Designing a minibinder against a eukaryotic cupin type-2 domain-containing protein

The target is a cupin type-2 domain-containing protein, with this sequence: MTTALPSSSGEFRKVLFTGLYSQVVLMTIPVGGDIGDEVHTVDQALTFTSGQGKATVNGKDQDVKAGDLVVVPAGTQHQFVNTGPTPLILYTIYSPAEHKSTTVHHTKEQGDKEEDEGKDEAPEWAAKSKKENEDSGMVKLSGKY

The starting minibinder has this sequence: HEDPFEITFRLRPENDDGDPFFETLRDLIEYLRELMRENGLDDSFFVFRQEDGDWEELDDGTLVIYPDDDSIRRNLRRR

Here is the predicted structure of the unmutated complex.
């Protein structure tokens, strides 16, 4: 898949790909909306492809815009706010996976609810080390997980 | 037919025949933290800007980051 962004329906969160060591998630932040003010236990890289916004990371603000790649280590407090007149669109690469491989959240509220209810848990291999996955035969030539 | 989408991270070191690459984001982060610490910079997060030539995405989904002195200084200015 070489398309960085569909110009599509604008689901708040849609998992596009889940691999053994990474997960690609498309996110669309509506005008006036945000992601986060949260801490993840996994690393993430956010590639912004359309729009403009503001990142607040460990209490420091920084503008973000289309063409920016932002790397946020696990354990770092972060929030991304859409400050522009159009949707802020990005894909997030989690390493390891953060969400269920089939997850689609149409709104932030739906996503928050599903996470609270335990309905959006990462795959089991995401909690295992590289060595554990290699030793247990989790590495697949198909690349499908 | 859709090929699996896979993101790998590659650093282009100068004067090497092959580029190092990182299979995991954690390995990339550890490399970036050491680089920032060597330059006395904050290592809490990293921003690369495509219009400045800091990174690109290749056709196969590989993300290539160019960690030269200019990209380090741009990260300082964004704080």
């Amino acid at each position: 898949m070489t398309t960085a962004l569909p110009s599509s329906s604008g689901e708040f969160r849609k998992v596009l790909f889940t691999g053994l060591y990474s997960q690609v998630v498309l996110m669309t932040i509506p005008v006036g909306g945000d992601i986060g003010d949260e801490v993840h236990t996994v690393d993430q890289a956010l590639t912004f492809t359309s729009g403009q916004g503001k990142a607040t990371v460990n209490g420091k603000d920084q503008d973000v815009k289309a063409g920016d790649l932002v790397v946020v280590p696990a354990g770092t407090q972060h929030q991304f706010v859409n400050t522009g007149p159009t949707p802020l669109i990005l894909y997030t690469i989690y390493s390891p996976a953060e969400h269920k491989s089939t997850t689609v959240h149409h709104t932030k509220e739906q996503g928050d609810k599903e996470e609270d209810e335990g309905k959006d848990e990462a795959p089991e291999w995401a909690a295992k080390s590289k060595k554990e996955n290699e030793d247990s035969g989790m590495v697949k030539l198909s690349g499908k997980y | 037919h859709e090929d699996p989408f896979e993101i790998t991270f590659r650093l282009r070191p100068e004067n090497d025949d092959g580029d190092p690459f990182f299979e995991t984001l954690r390995d990339l982060i550890e490399y970036l933290r050491e680089l920032m610490r060597e330059n006395g910079l904050d290592d809490s997060f990293f921003v690369f800007r495509q219009e400045d030539g800091d990174w690109e995405e290749l056709d196969d989904g590989t993300l290539v980051i160019y960690p030269d002195d200019d990209s380090i200084r741009r990260n300082l200015r964004r704080r």

All the structures and outcomes we discuss are computational predictions about the binding interface, and none is a measurement.

Trial 1. We begin with R49H, which leaves predicted binding about level with the starting design, our first reference. The binder's Arg49, on a strand, forms a salt bridge with the target's Asp68 but also lies against the positively charged target Lys65. Histidine keeps a hydrogen bond to Asp68 and escapes the like charge, while the binder's Phe45 loses touch with target Gln62. Gains and losses may cancel, and we keep arginine.

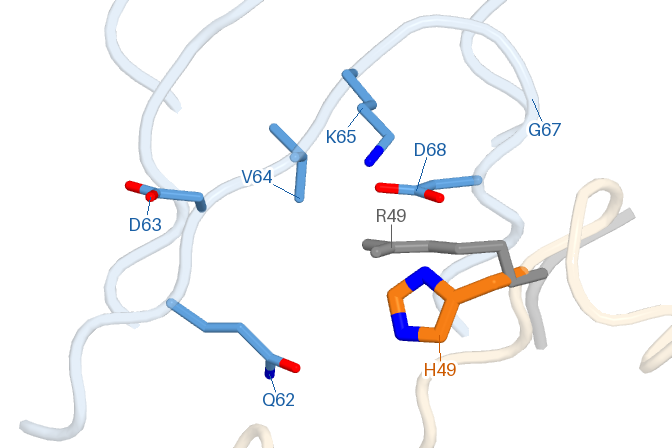
R49H is shown near Lys65 and Asp68, with the old side chain in gray, the new one in orange and target residues in blue. Dashes in these pictures mark polar contacts in a single prediction; the description keeps to bonds found in a majority of the models.

Trial 2. Together, F5S and D59E give a better predicted binder. In a binder loop, Phe5 rests against the target's Phe17 and Val24, and serine retains only Phe17. Glu59 brushes target Met1, Thr2 and Thr3, where aspartate brushed only Thr2, and the binder's Phe45 picks up target Val70. These small changes do not clearly explain the gain or say which substitution supplies it. Both enter the reference.

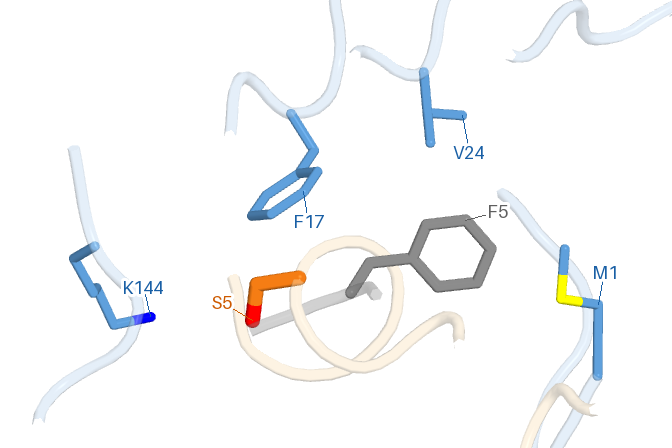
F5S is shown with target residues including Phe17 and Val24.

Trial 3. With E57F, the design is a better predicted binder. Glu57, on a binder strand, only grazes the target's Met1 and Tyr91, whereas phenylalanine settles against Met1, a natural hydrophobic partner. The binder also repositions: its Glu6 now meets target Gly19 and hydrogen-bonds to the backbone of Leu20 and Tyr21. Binder Arg49 is no longer close to the charge of target Lys65, though binder Phe45 gives up target Val70. The benefit may come from this rearrangement as much as from the ring itself. We carry Phe57 forward.

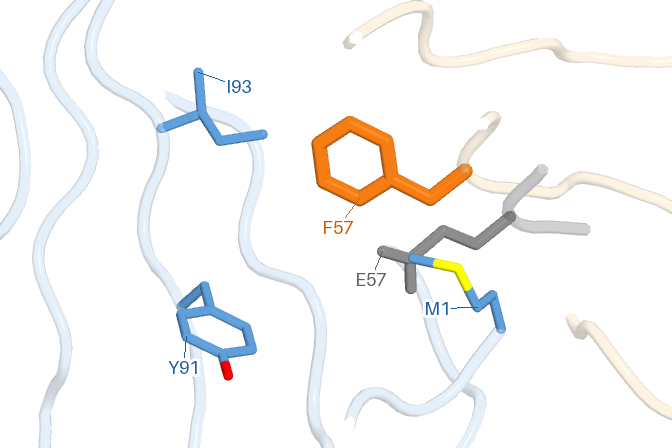
E57F is shown with the target's Met1, Tyr91 and Ile93.

Trial 4. F9W makes no real difference to predicted binding. Phe9, on the binder's first strand, hardly reaches target Ile93, while the larger tryptophan lies against both Ile93 and Ala45. But the binder's Leu25 loses its own contact with Ala45, so one side chain may simply be taking over from another. The reference keeps Phe9.

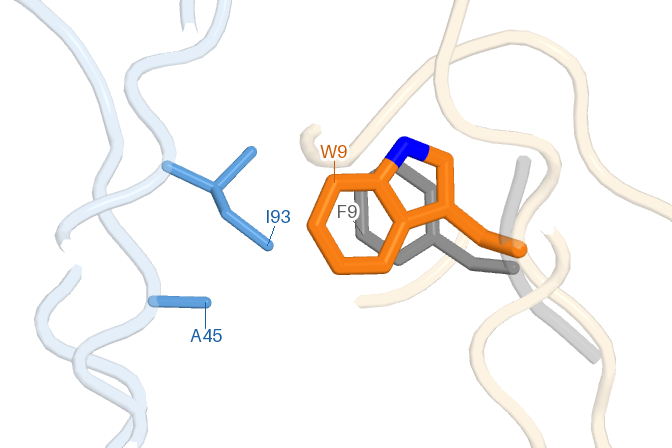
F9W is shown beside the target's Ala45 and Ile93.

Trial 5. S5L yields a comparable predicted binder. Serine and leucine both sit against the target's Phe17, and the extra hydrophobic bulk finds no additional partner. Ser5 stays.

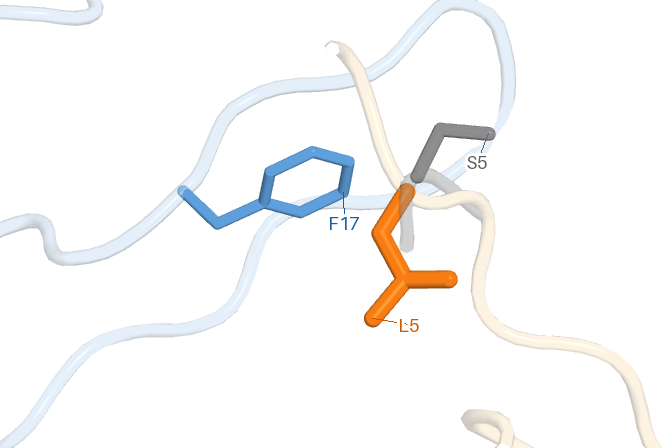
S5L is shown next to the target's Phe17.

Trial 6. E51R produces a far poorer predicted binder. Glu51, in a binder loop, forms a salt bridge with the target's Lys65. With arginine there, the binder cannot be placed reliably on the target, so we have no new contacts to read. A plausible cause is that an attraction to Lys65 has become a repulsion. We keep glutamate.

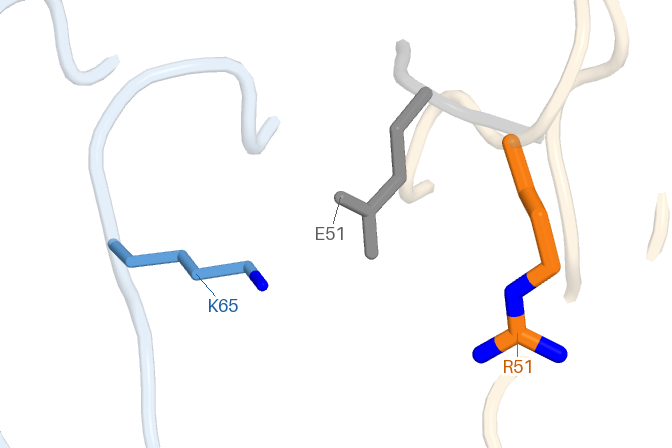
E51R is shown with the target's Lys65.

Trial 7. After S5T, predicted binding is essentially unchanged. Threonine makes only glancing contact with target Phe17, less than serine does, which suggests that little depends on this contact. The reference stands.

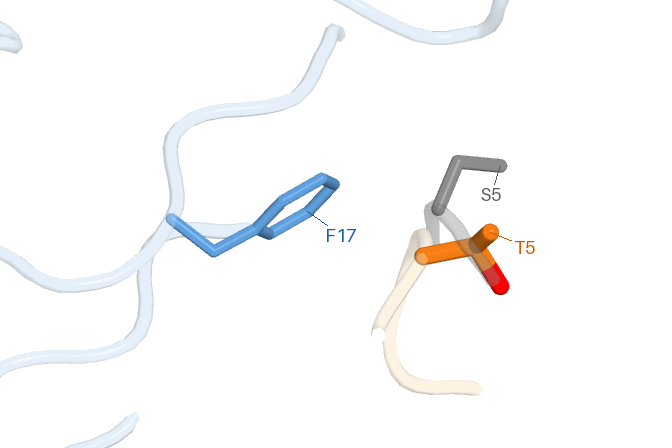
S5T is shown next to the target's Phe17.

Trial 8. The pair S5D and L25M makes a poorer predicted binder. Asp5 scarcely meets target Phe17 and brings a charge beside its ring. On the binder's first helix, Leu25 nestles against target Asp43, Gln44, Ala45 and Ser95, with a backbone hydrogen bond to Ser95. Methionine keeps those neighbors and adds Ile93, but loses the hydrogen bond. Meanwhile the binder's Glu6 lets go of target Gly19 and the backbone of Tyr21 and Ser22. These lost bonds could explain the decline, though we cannot assign it to either substitution. Neither is kept.

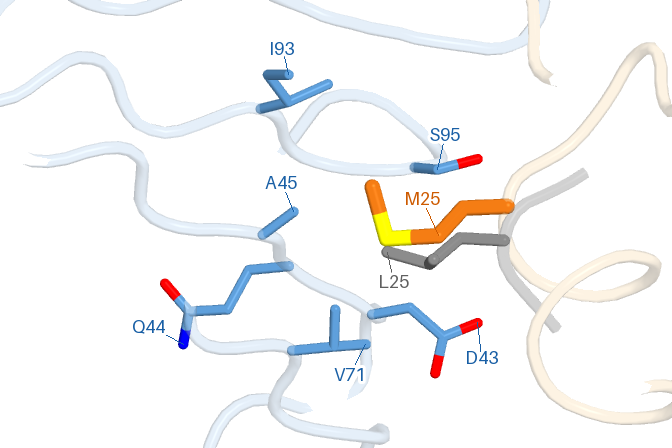
L25M is shown among the target's Asp43, Gln44, Ala45, Val71, Ile93 and Ser95.

Trial 9. Combining F45T and Q50Y gives a much poorer predicted binder. These loop positions flank the binder strand that pairs with the target. Phe45 covers target Val57 and Lys60, and Gln50 makes a backbone hydrogen bond with target Gly67. The variant has no trustworthy bound arrangement. Threonine may be too small to replace the ring, or tyrosine may disturb the other end of the strand; we cannot separate the two. Both are discarded.

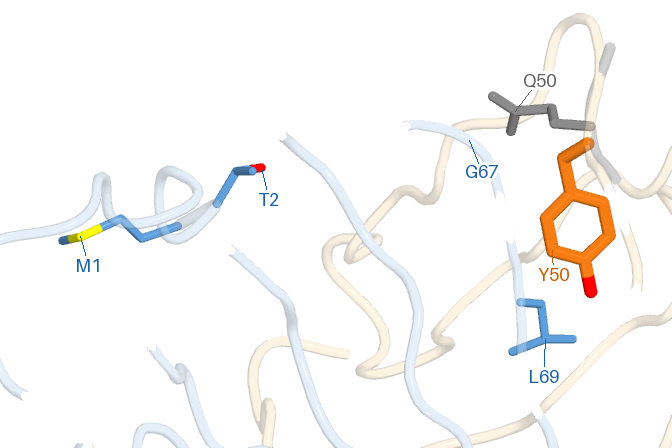
Q50Y is shown with the target's Met1, Thr2, Gly67 and Leu69.

Trial 10. E6I leaves us with a far poorer predicted binder. The binder's Glu6 lies along the target loop of Gly19, Leu20 and Tyr21, hydrogen-bonding to the backbone of Leu20, Tyr21 and Ser22 and to the Ser22 side chain. Isoleucine has no side-chain acceptor and holds no lasting contact. Binder Ile7 and Leu25 also lose their backbone bonds to target Ser22 and Ser95, respectively, although binder Val47 gains target Gln62. The carboxylate appears to anchor this whole region, and Glu6 stays.

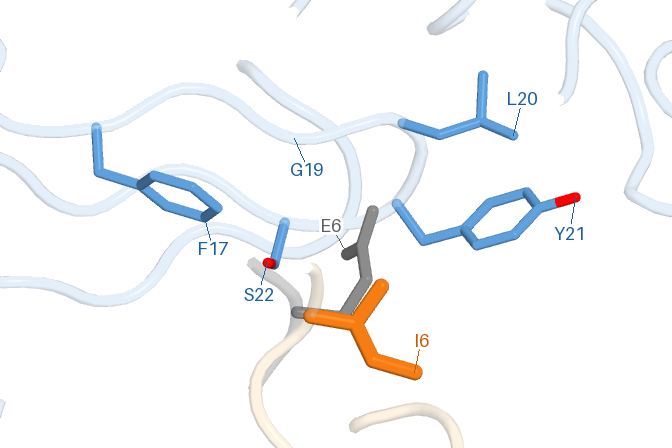
E6I is shown with the target's Phe17, Gly19, Leu20, Tyr21 and Ser22.

Trial 11. P20R results in a better predicted binder. Neither proline nor arginine at this position on the binder's second strand makes sustained contact with the target, so contacts do not explain the result. Proline lacks a backbone NH, and replacing it might help the strand form, but that is conjecture. Arg20 joins the reference.

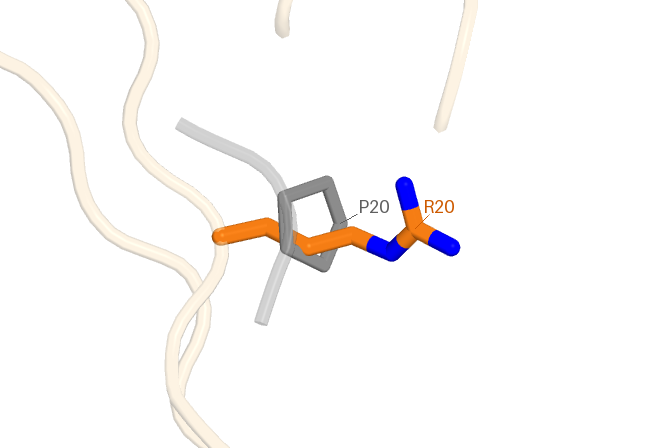
P20R is shown with no target residue near enough to draw.

Trial 12. With R49K and E59D, we get an equivalent predicted binder. Lysine preserves arginine's contact and salt bridge with target Asp68. Asp59 skims target Thr2, where glutamate skims Thr2 and Thr3. Both substitutions conserve charge and alter little at the interface, and neither is adopted.

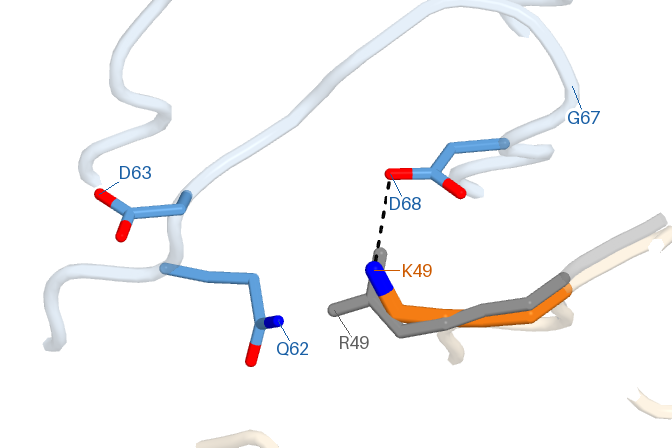
R49K is shown with the target's Gln62, Asp63, Gly67 and Asp68.

Trial 13. P4I, F9W and P67L together make a better predicted binder. In the binder's opening loop, Pro4 touches only target Phe17, while isoleucine reaches across a hydrophobic patch of Leu5, Leu16, Phe17 and Val24. Trp9 again engages target Ala45 and Ile93. Binder position 67 has no persistent target partner before or after, and binder Glu6 no longer rests against target Leu20. Since F9W alone was neutral on an earlier reference, Ile4 is an appealing explanation, but no variant isolates it. All three are carried forward.

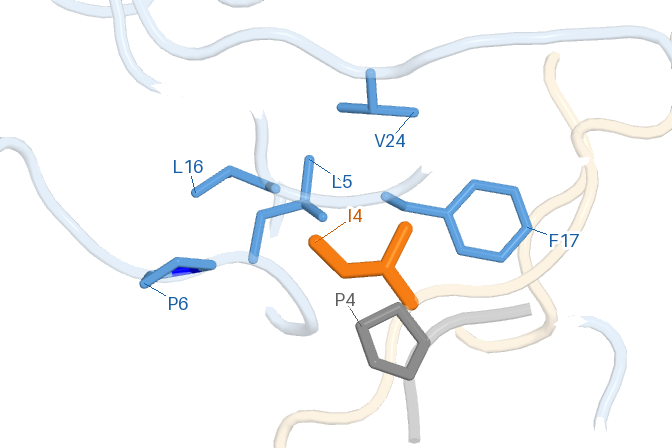
P4I is shown with the target's Leu5, Pro6, Leu16, Phe17 and Val24.

Trial 14. R26Q with E51Q leaves predicted binding much as it was. The salt bridges from binder Arg26 to target Asp43 and from binder Glu51 to target Lys65 both fade to faint contacts, and binder Ile4 loses target Val24. Neither bridge seems essential, then. That suggests the damage from E51R came from introducing arginine, more than from losing the bridge. The reference is unchanged.

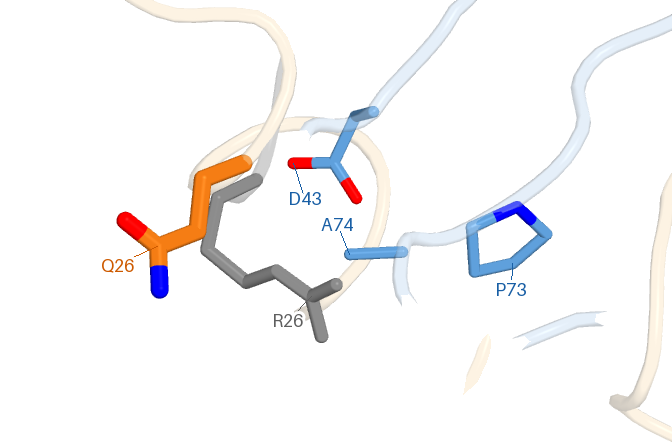
R26Q is shown with the target's Asp43, Pro73 and Ala74.

Trial 15. The variant with E2P and W55I is a poorer predicted binder. Binder position 2 has no regular contact with the target in either form. Trp55, on a binder strand, spreads over target Thr47, Gly67, Asp68 and Leu69 and hydrogen-bonds to the Gly67 backbone. Isoleucine, smaller and without a side-chain donor, retains only Leu69. A new hydrogen bond from binder Arg49 to target Gln62 does not make up the difference. Losing the indole is the likelier cause, though Pro2 may contribute, and we keep neither.

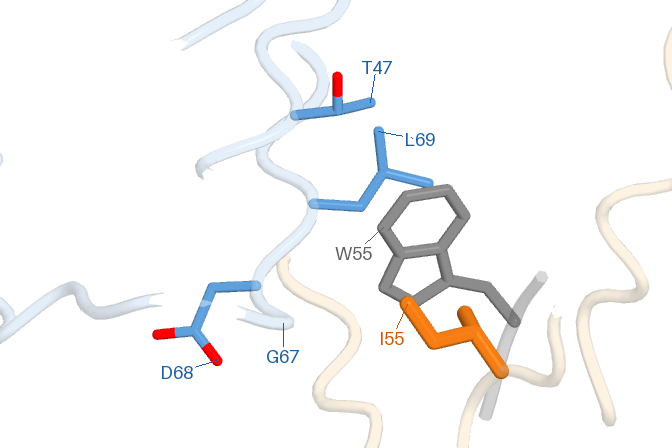
W55I is shown with the target's Thr47, Gly67, Asp68 and Leu69.

Trial 16. F45W, W55I and L58E combine into a poorer predicted binder. Trp45 keeps target Val57 and exchanges Lys60 for Ala55, Gln62 and Val70. Ile55 now has no consistent target contact, and binder position 58 has none before or after. Both variants containing W55I fall behind, which points toward the missing Trp55, but leaves open whether Trp45 alone would help. None of these is retained.

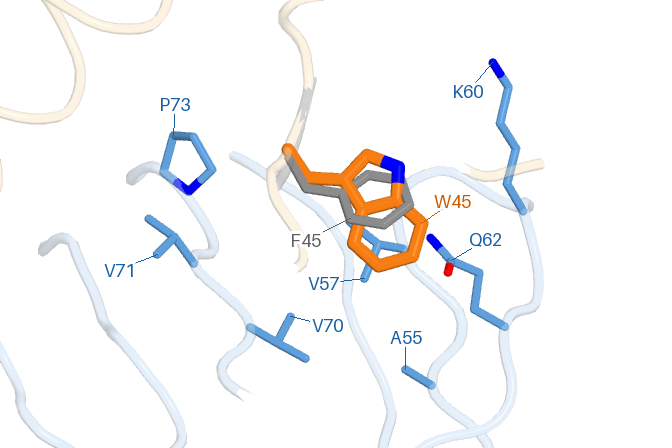
F45W is shown with target residues including Ala55, Val57, Lys60, Gln62 and Val70.

Trial 17. Q50R is neither a better nor a poorer predicted binder. Like glutamine, arginine lies against target Gly67 and makes the same backbone-to-backbone hydrogen bond, which probably explains why the swap is tolerated. Gln50 remains.

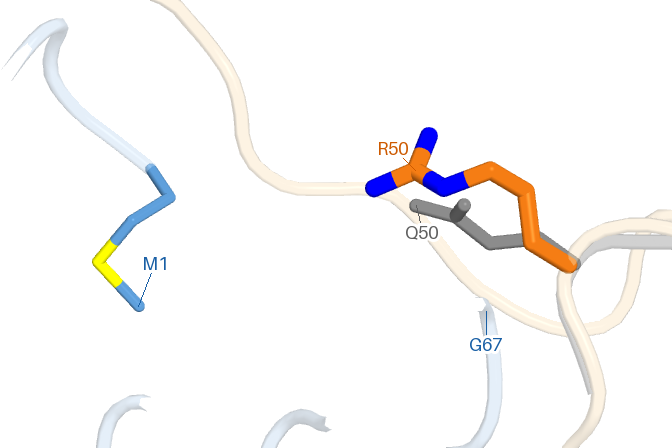
Q50R is shown with the target's Met1 and Gly67.

The best design overall is the reference from trial 13, carrying P4I, F5S, F9W, P20R, E57F, D59E and P67L. It is a far better predicted binder than the starting design, and its interface is modelled with confidence.

Its sequence is: HEDISEITWRLRPENDDGDRFFETLRDLIEYLRELMRENGLDDSFFVFRQEDGDWEFLEDGTLVIYLDDDSIRRNLRRR

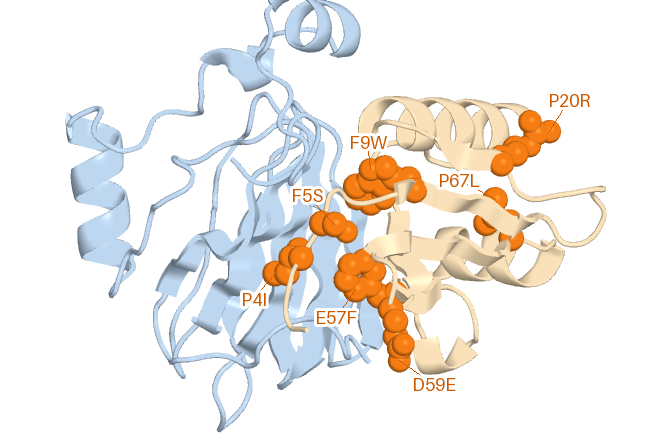
The whole final complex is shown with the target in pale blue, the binder in pale orange and side chains that differ from the start as orange spheres.

So what does this target want? The predictions favor a binder that pairs its backbone with the target, through binder Phe46, Phe48 and Gln50 to target Val71, Leu69 and Gly67. Alongside that strand, they favor a large aromatic hydrogen-bond donor, Trp55, and are consistent with keeping a ring at position 45, over target Val57. The clearest side-chain requirement is an acceptor at binder position 6, where glutamate holds the target's Leu20 to Ser22 stretch.

Around these anchors, the favored design places hydrophobic Ile4 by target Leu16, Phe17 and Val24, Ile7 and Trp9 by target Ile93, and Leu25 and Ile29 by target Asp43, although their separate benefits are not established. Phenylalanine is preferred to glutamate at binder position 57, and arginine to proline at 20. There is latitude elsewhere in the binder: position 5 accepts serine, threonine or leucine, position 49 arginine, lysine or histidine, and position 50 glutamine or arginine, while the salt bridges from 26 and 51 appear optional.

The predictions argue most strongly against isoleucine in place of Glu6, arginine at position 51 facing target Lys65, and the pairing of F45T with Q50Y. They also discourage combining S5D with L25M and, by inference, shrinking Trp55.